Scientist: The target is the integrase core domain protein from Acinetobacter, possibly just one domain of it, and the binder is a nanobody, numbered sequentially along its chain.

Target: MDRQFTVTQPNKVWTTDITYIRTKQGWLYLCVMLDLFSRRIVGWQTSHRIDRQLVCDTFNYAMARQGYPTGVMVHSDQGSQYFSRDFRALLLTNDCTQSMSRSLAQYTAHVGIMQ

Starting binder: QVQLQESGGGLVQAGGSLRLSCAASGNILNGDLMGWYRQAPGKERELVAGIFYDGSAFYADSVKGRFTISRDNAKNTVYLQMNSLKPEDTAVYYCAVFRLSGLRRFDEADYWGQGTQVTVSS

Predicted starting complex, target first:
Amino acid sequence: MDRQFTVTQPNKVWTTDITYIRTKQGWLYLCVMLDLFSRRIVGWQTSHRIDRQLVCDTFNYAMARQGYPTGVMVHSDQGSQYFSRDFRALLLTNDCTQSMSRSLAQYTAHVGIMQ
Amino acid sequence: QVQLQESGGGLVQAGGSLRLSCAASGNILNGDLMGWYRQAPGKERELVAGIFYDGSAFYADSVKGRFTISRDNAKNTVYLQMNSLKPEDTAVYYCAVFRLSGLRRFDEADYWGQGTQVTVSS
Repeated sequence: MDRQFTVTQPNKVWTTDITYIRTKQGWLYLCVMLDLFSRRIVGWQTSHRIDRQLVCDTFNYAMARQGYPTGVMVHSDQGSQYFSRDFRALLLTNDCTQSMSRSLAQYTAHVGIMQ
Repeated sequence: QVQLQESGGGLVQAGGSLRLSCAASGNILNGDLMGWYRQAPGKERELVAGIFYDGSAFYADSVKGRFTISRDNAKNTVYLQMNSLKPEDTAVYYCAVFRLSGLRRFDEADYWGQGTQVTVSS
């Protein structure tokens, strides 16, 4: 099987991860969703909590900003916030799918998208 | 490599305004988050504002409504318009870049400028 897979259109694969930002009030968590084709951030949210709500809010913002595309695969690491019933249900309700791996960088290289 | 050069700092009276600029050279990516931090003497650096490639932005609570971050992607330049300045805004202001396209978790920016002093007098 050919292991090379190229994303050729926007809004087919989004990757998501959480970045930690130090602030005076403690940590601010920034969740982003990156469109692999365009390499643009299609959605983001900040929160002082790293939980399912942060991820769900980020997805909802990305969907709204991109005009509610269907068939998006959202790829993440295996963090517990991505295993939540709420997030999985949200993806299903929007006709989107979920994928997870141990390494987002390896996934990105596998699908033929530059970092 | 990315190099960042801040400008526009200075001395201003409370209630005044300043506009900071940060010119970036080198390889800025669409997934990069650019922004401003500040550090007062004896204090830790703190976030002021961040801006994404598409122009959407977020702010620290202490500056929301007074400061506006913007960017010119053609020039790889980020601006911070600071209005209604207060003495507590006195600090060295640093331009910063987070390399988000690497999909890594960071508690620090990947690139920093050398800083520009902003002093707000009573």

Where is the site?

Colleague: It spans target strands carrying Ile21, Leu30, Val32 and Trp44, a loop with Arg40 and Ile41, and a helix bearing Arg65. All structures and binding effects here are computed, not measured. Each trial is compared with the parent sequence, the best design so far.

Scientist: The binder's Tyr53, in CDR2, lies against the target's Arg40. Should I expect Y53D to boost binding?

Colleague: No, expect a decline, so Tyr53 stays. No reliable pose emerges. Aspartate complements arginine's charge, but probably cannot replace the ring's broad contact.

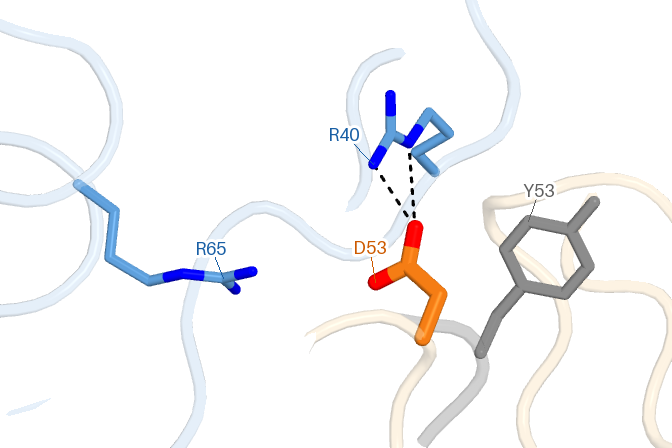
Y53D beside Arg40 and Arg65, with the old side chain gray, the new one orange and target residues blue. These views use one predicted model apiece and draw its polar contacts as dashes; the text counts only contacts that most of the models share.

Scientist: Leu100, in the binder's CDR3, only grazes the target's Thr19 and Val32. What's the likely effect of L100F?

Colleague: Likely a large gain in binding, and this becomes the parent sequence. Phe100 presses against Val32, plausibly filling hydrophobic space that leucine leaves open. The pose shifts, bringing the binder's framework Glu44 and Glu46 against the target's Arg22 and Thr23, while binder Leu47 forms a backbone hydrogen bond with Arg22.

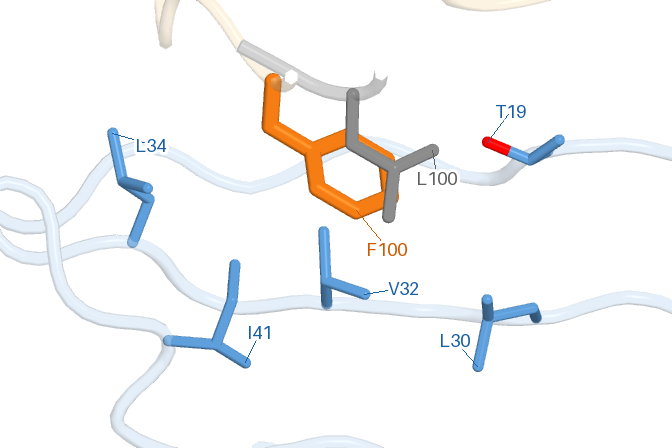
L100F among target Thr19, Leu30, Val32, Leu34 and Ile41.

Scientist: The binder's Asp54, in CDR2, forms a salt bridge with target Arg65. Its CDR3 residues Arg104 and Phe106 brush target Asp17, and Phe106 also skims Thr19 and Tyr20. Do D54E, R104D and F106M together weaken binding?

Colleague: Yes, they are predicted to, so none is kept. Glu54 retains the bridge, but Asp104 and Met106 make no lasting contact, and packing on target Arg22, Gln25 and Leu28 disappears. Asp17 might repel Asp104, though no single change can be blamed.

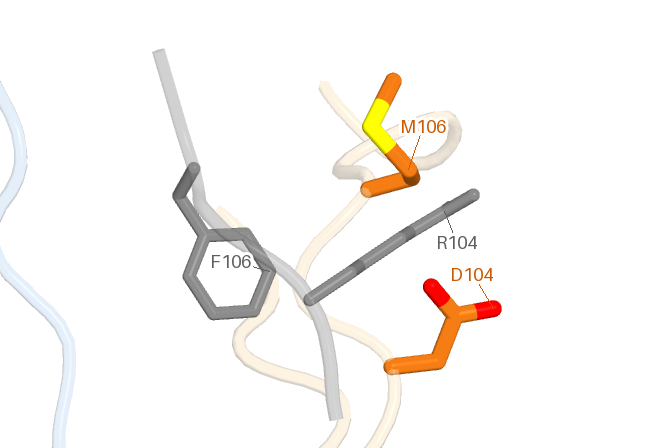
F106M and R104D, with the old binder laid onto the new pose and no target residue close enough to draw.

Scientist: Binder Phe52, in CDR2, nestles among the target's Leu30, Val32, Ile41 and Trp44. Does F52W sacrifice binding strength?

Colleague: Yes, predicted strength drops, and Phe52 stays. Tryptophan touches the same residues, but binder Gly31 loses its backbone hydrogen bond to target Arg39, and binder Asp61 leaves target Gln25. The bigger ring may nudge the binder out of place.

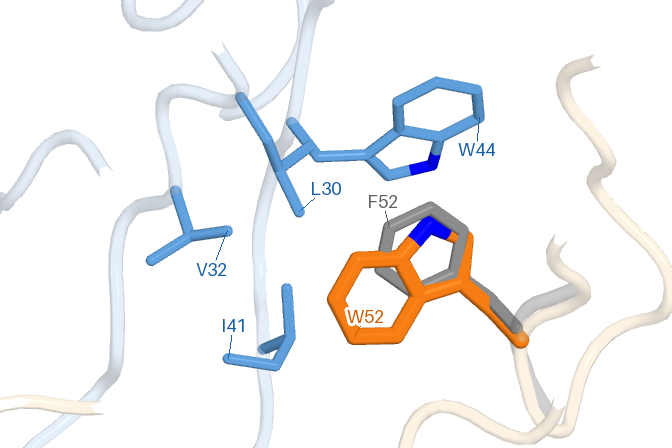
F52W against target Leu30, Val32, Ile41 and Trp44.

Scientist: Binder Phe52 and Phe100 sit on that hydrophobic patch, with Phe106 lightly touching the strand around target Thr19. Would F52N, F100H and F106Y together leave it binding any differently?

Colleague: Yes, much more weakly in the prediction, with no dependable pose, so all are dropped. Added polarity probably suits the patch poorly, but the individual effects are inseparable.

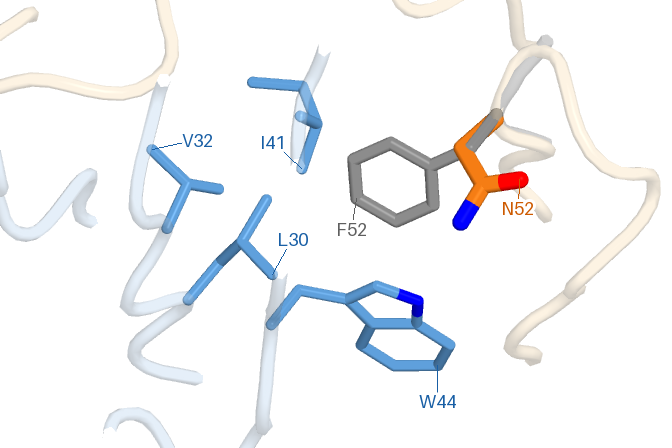
F52N, laid onto the parent's pose, with target Leu30, Val32, Ile41 and Trp44.

Scientist: The binder's Leu103, in CDR3, just reaches target Arg3. Would the L103T variant outcompete the parent sequence?

Colleague: Plausibly not; they are predicted to be evenly matched, and the parent stands. Thr103 grazes target Asp17, while binder Arg105 loses its salt bridge to that residue. Neither contact seems decisive.

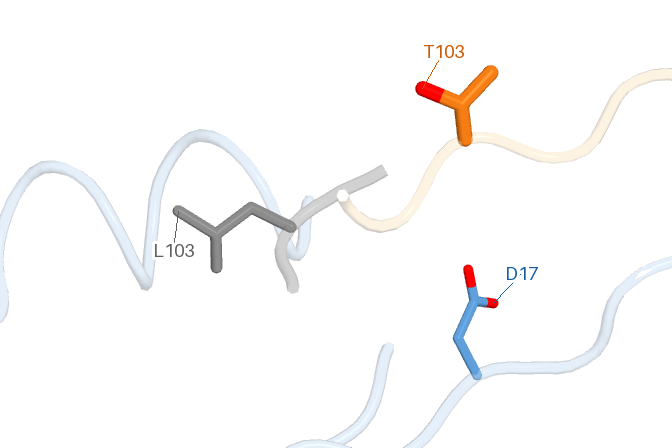
L103T near target Asp17, with the old binder laid onto the new pose.

Scientist: Take binder Phe52 again, on target Leu30, Val32, Ile41 and Trp44. Should I expect F52L to boost binding?

Colleague: No, expect a steep decline, so it is discarded. The binder finds no convincing pose. Leucine is hydrophobic too, which suggests the ring's size and flatness matter.

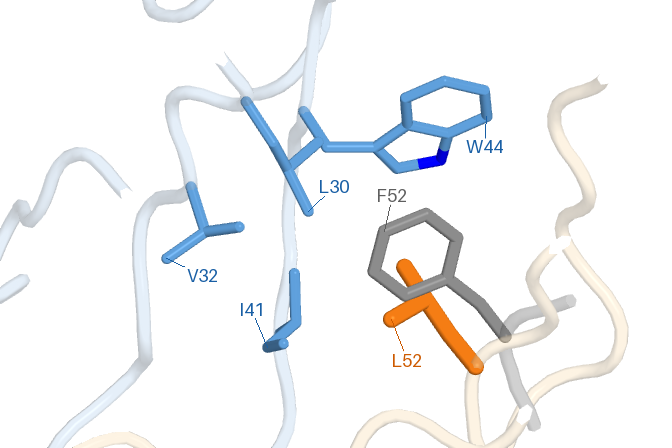
F52L with target Leu30, Val32, Ile41 and Trp44.

Scientist: Binder Asp54 pairs with target Arg65. What's the likely effect of D54T?

Colleague: Likely a large loss in binding, and Asp54 stays. The pose becomes uncertain, presumably because neutral threonine cannot form the salt bridge.

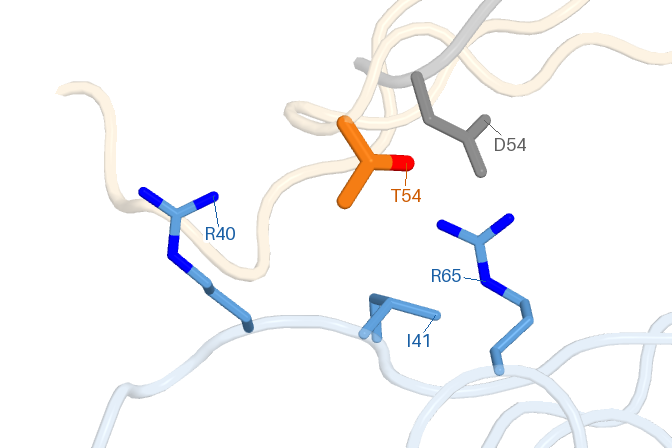
D54T near target Arg40, Ile41 and Arg65.

Scientist: Binder Phe100 rests on target Val32. Does F100S weaken binding?

Colleague: Yes, the predicted loss is severe, so Phe100 remains. No clear pose appears. Small, polar serine would leave the hydrophobic surface uncovered, consistent with phenylalanine beating leucine here.

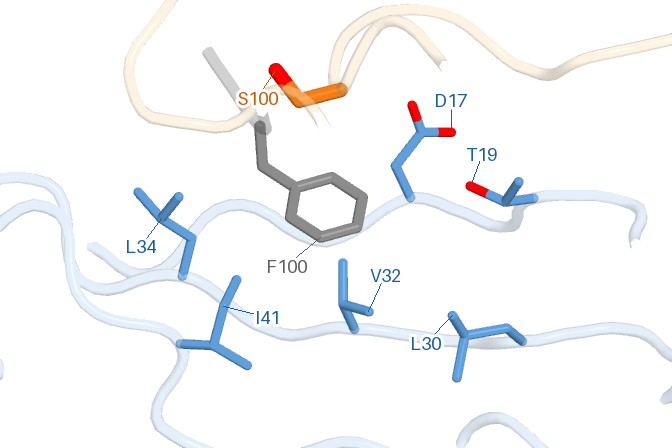
F100S with target Asp17, Thr19, Leu30, Val32, Leu34 and Ile41.

Scientist: Does F52Y, adding a hydroxyl to the binder ring that contacts target Leu30, Val32, Ile41 and Trp44, sacrifice binding strength?

Colleague: Yes, a great deal of predicted strength, and it is not kept. There is no trustworthy pose. The hydroxyl may be crowded or buried without a hydrogen-bond partner.

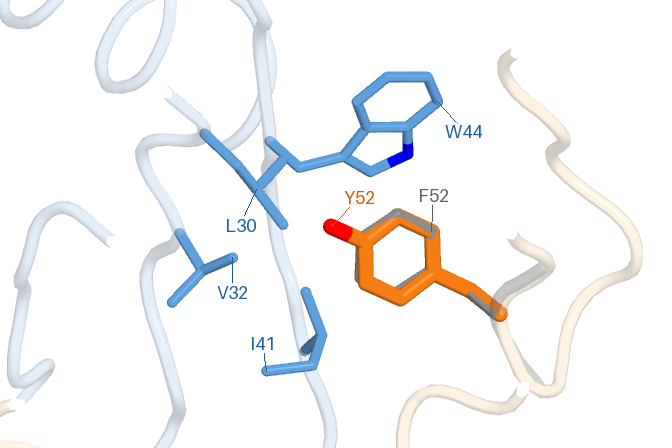
F52Y, laid onto the parent's pose, with target Leu30, Val32, Ile41 and Trp44.

Scientist: Binder Phe106 skims the target's Asp17, Thr19 and Tyr20. Would F106W make it bind any differently?

Colleague: No, essentially no differently in the prediction, so the parent stands. Trp106 gains a hydrogen bond to target Thr19 involving backbone, and binder Leu103 meets target Leu104, but binder Phe58 leaves target Leu28. These may cancel out.

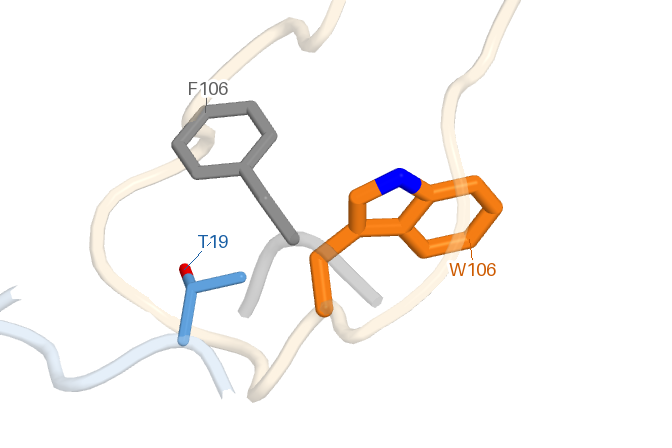
F106W beside target Thr19.

Scientist: Binder Ser101, in CDR3, has no stable target contact. Would the S101I variant outcompete the parent sequence?

Colleague: Plausibly not; the prediction is a tie, and Ser101 stays. Isoleucine only brushes target Gln115, probably burying too little surface to matter.

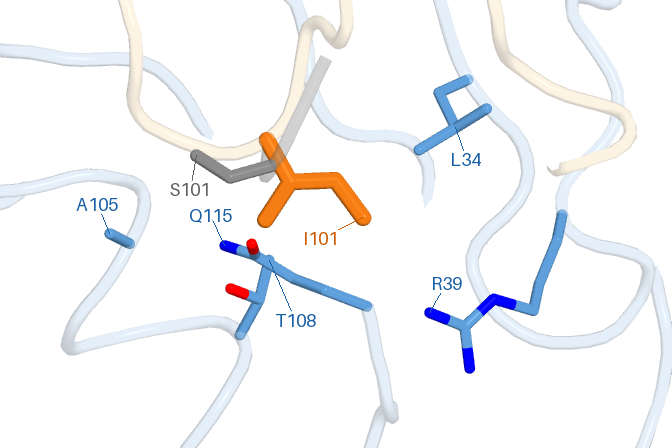
S101I near target Leu34, Arg39, Ala105, Thr108 and Gln115, with the old binder laid onto the new pose.

Scientist: Binder Phe58, at the end of CDR2, covers target Ile21, Leu28, Leu30, Trp44 and Thr46. Should I expect F58Y to boost binding?

Colleague: No, expect a sharp decline, so Phe58 remains. Tyrosine loses Ile21 and Leu30, and the binder's Glu44 and Leu47 lose contacts at target Arg22 and Thr23. Accommodating the hydroxyl may pry the neighboring framework loose.

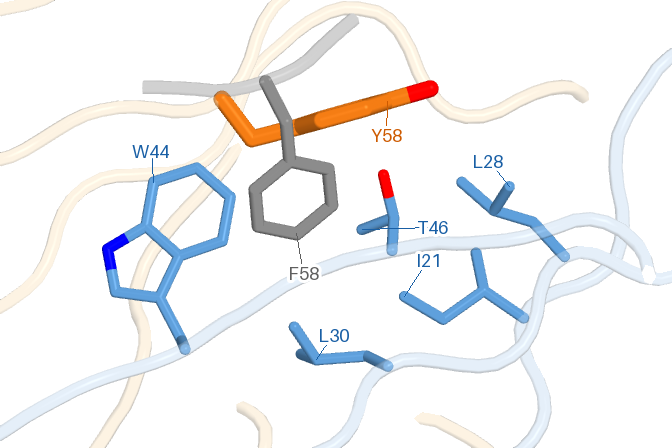
F58Y with target Ile21, Leu28, Leu30, Trp44 and Thr46.

Scientist: Binder Asn30, in CDR1, lightly touches target Arg39 and Arg40. What's the likely effect of N30I?

Colleague: Likely a gain in binding, and it joins the parent sequence. Ile30 settles against Arg40, perhaps using the nonpolar stretch of its side chain. The gain comes despite losing the salt bridge from binder Arg105 to target Asp17.

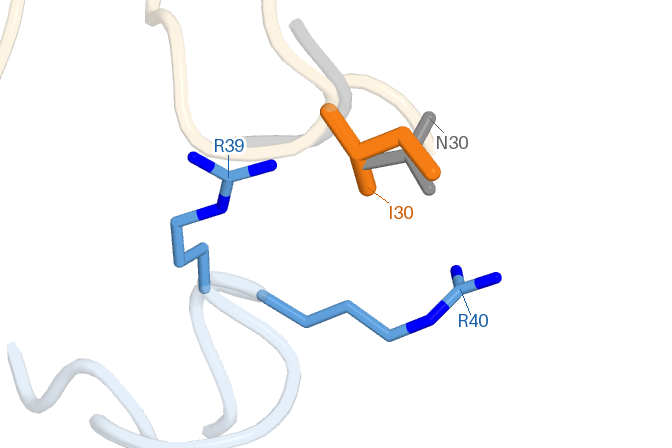
N30I beside target Arg39 and Arg40.

Scientist: Binder Ser56, in CDR2, touches and hydrogen-bonds to target Trp44. Binder Phe100 now contacts target Val32 and Ile41, and binder Arg105 grazes target Asp17, Ile18 and Tyr20. Do S56V, F100H and R105M together weaken binding?

Colleague: Yes, heavily by prediction, so none survives. No credible pose forms. Valine lacks serine's hydroxyl and histidine is more polar than phenylalanine; either could contribute, as could the methionine.

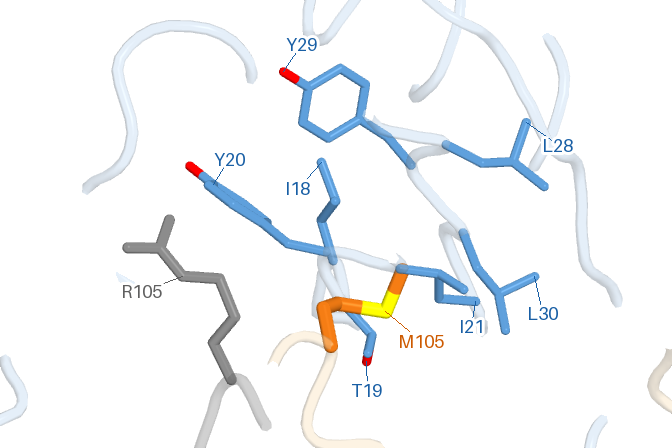
R105M, laid onto the parent's pose, near target Ile18, Thr19, Tyr20, Ile21 and Leu28.

Scientist: In the binder's CDR3, Leu103 now brushes target Asp17, Asp107 skims target Thr19 and Tyr20, and Glu108 has no persistent contact. Do L103G, D107N and E108R together sacrifice binding strength?

Colleague: No, predicted strength improves, and all three enter the parent sequence. Arg108 lies against target Thr19 and hydrogen-bonds to it and to Tyr20's backbone. Gly103 lightly touches the region around target Phe5 and Thr15, while Asn107 holds no contact.

The pose shifts: the binder's Phe98, Phe100 and Phe106 gain target Ile21, Thr19 and Thr15 respectively, while its Phe52 and Phe58 give up target Val32 and Leu30. Glycine's flexibility and arginine's reach may help the loop reseat, but neither earns sole credit.

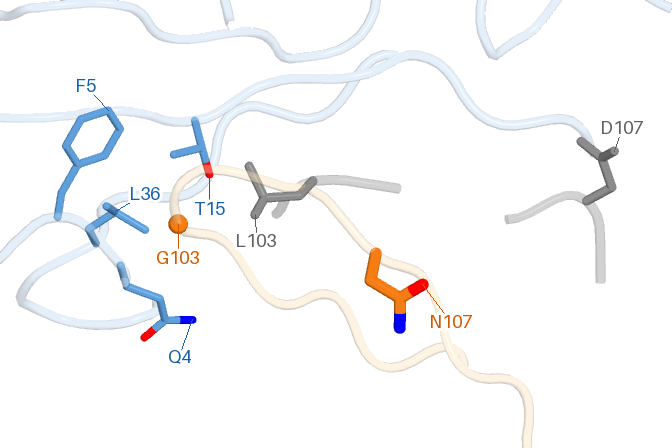
L103G and D107N, with the old binder laid onto the new pose, and target Gln4, Phe5, Thr15 and Leu36.

Scientist: Binder Asp54 still bridges to target Arg65. Would D54R leave it binding any differently?

Colleague: Yes, far more weakly in the prediction, so it is set aside. No settled pose results. Like threonine, arginine forfeits the bridge, and it probably repels Arg65 too.

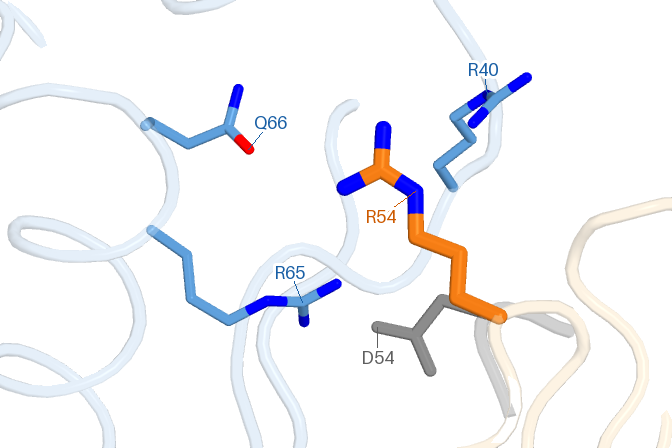
D54R near target Arg40, Arg65 and Gln66.

Scientist: Binder Ile30 leans on target Arg40, binder Gly31 shares a backbone hydrogen bond with target Arg39, and binder Phe52 contacts target Leu30, Ile41 and Trp44. Would a variant with I30N, G31R and F52G outcompete the parent sequence?

Colleague: No, plausibly it would lose badly, and the parent stands. The prediction offers no firm pose. The trio undoes a favorable change, puts positive charge near target arginines and removes a central ring, so blame may be shared.

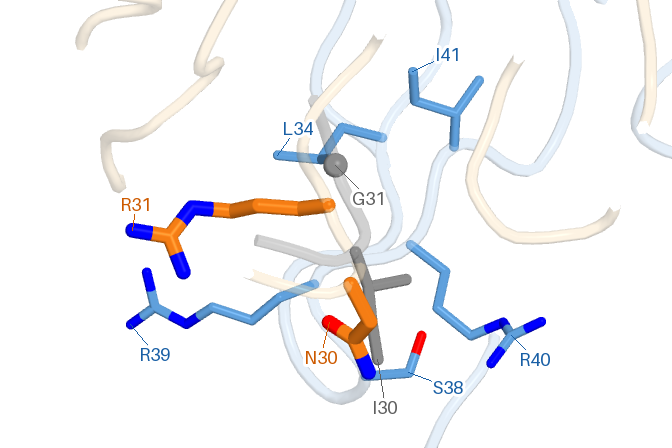
G31R and I30N near target Leu34, Ser38, Arg39, Arg40 and Ile41.

Scientist: Binder Ser56 sits against target Trp44 and hydrogen-bonds to it. Should I expect S56T to boost binding?

Colleague: No, expect a large decline, so Ser56 stays. The pose is unresolved even though threonine keeps a hydroxyl. Its extra methyl may not fit, a problem the similarly branched valine would share.

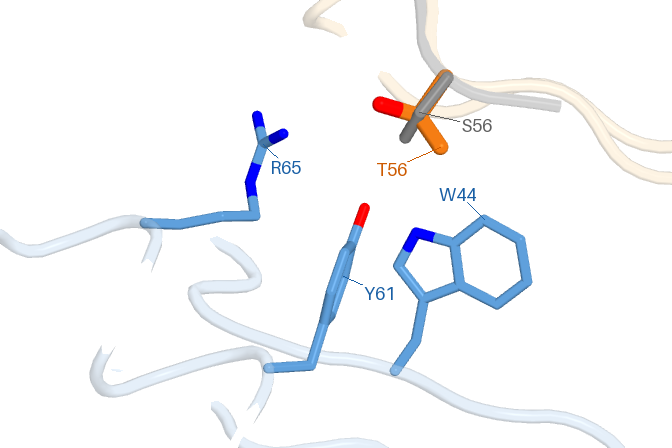
S56T, laid onto the parent's pose, with target Trp44, Tyr61 and Arg65.

Scientist: Which design is best overall?

Colleague: The one carrying N30I, L100F, L103G, D107N and E108R. It has a confidently modelled interface and is predicted to bind far better than the start.

Final binder: QVQLQESGGGLVQAGGSLRLSCAASGNILIGDLMGWYRQAPGKERELVAGIFYDGSAFYADSVKGRFTISRDNAKNTVYLQMNSLKPEDTAVYYCAVFRFSGGRRFNRADYWGQGTQVTVSS

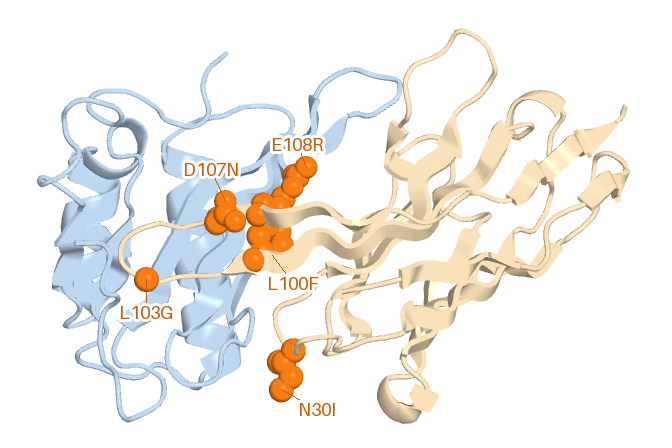
The final complex, with the target pale blue, the binder pale orange and side chains differing from the start as orange spheres.

Scientist: So what does this target want from a binder?

Colleague: The predictions favor phenylalanine at binder positions 52, 58 and 100, covering the largely hydrophobic surface around target Ile21, Leu30, Val32, Ile41 and Trp44. Around that core they favor an acid at 54 for target Arg65, a small serine at 56 for Trp44, and Ile30 and Tyr53 near Arg40.

They also favor Gly103, Asn107 and Arg108 as a set, with the arginine reaching target Thr19 and Tyr20. Binder Gly31 and Leu47 supply backbone hydrogen bonds, and framework Glu44 pairs with target Arg22.

They argue against hydroxyls on the rings at 52 and 58, a larger or smaller residue at 52, small or polar residues at 100, branching at 56, and losing the negative charge at 54.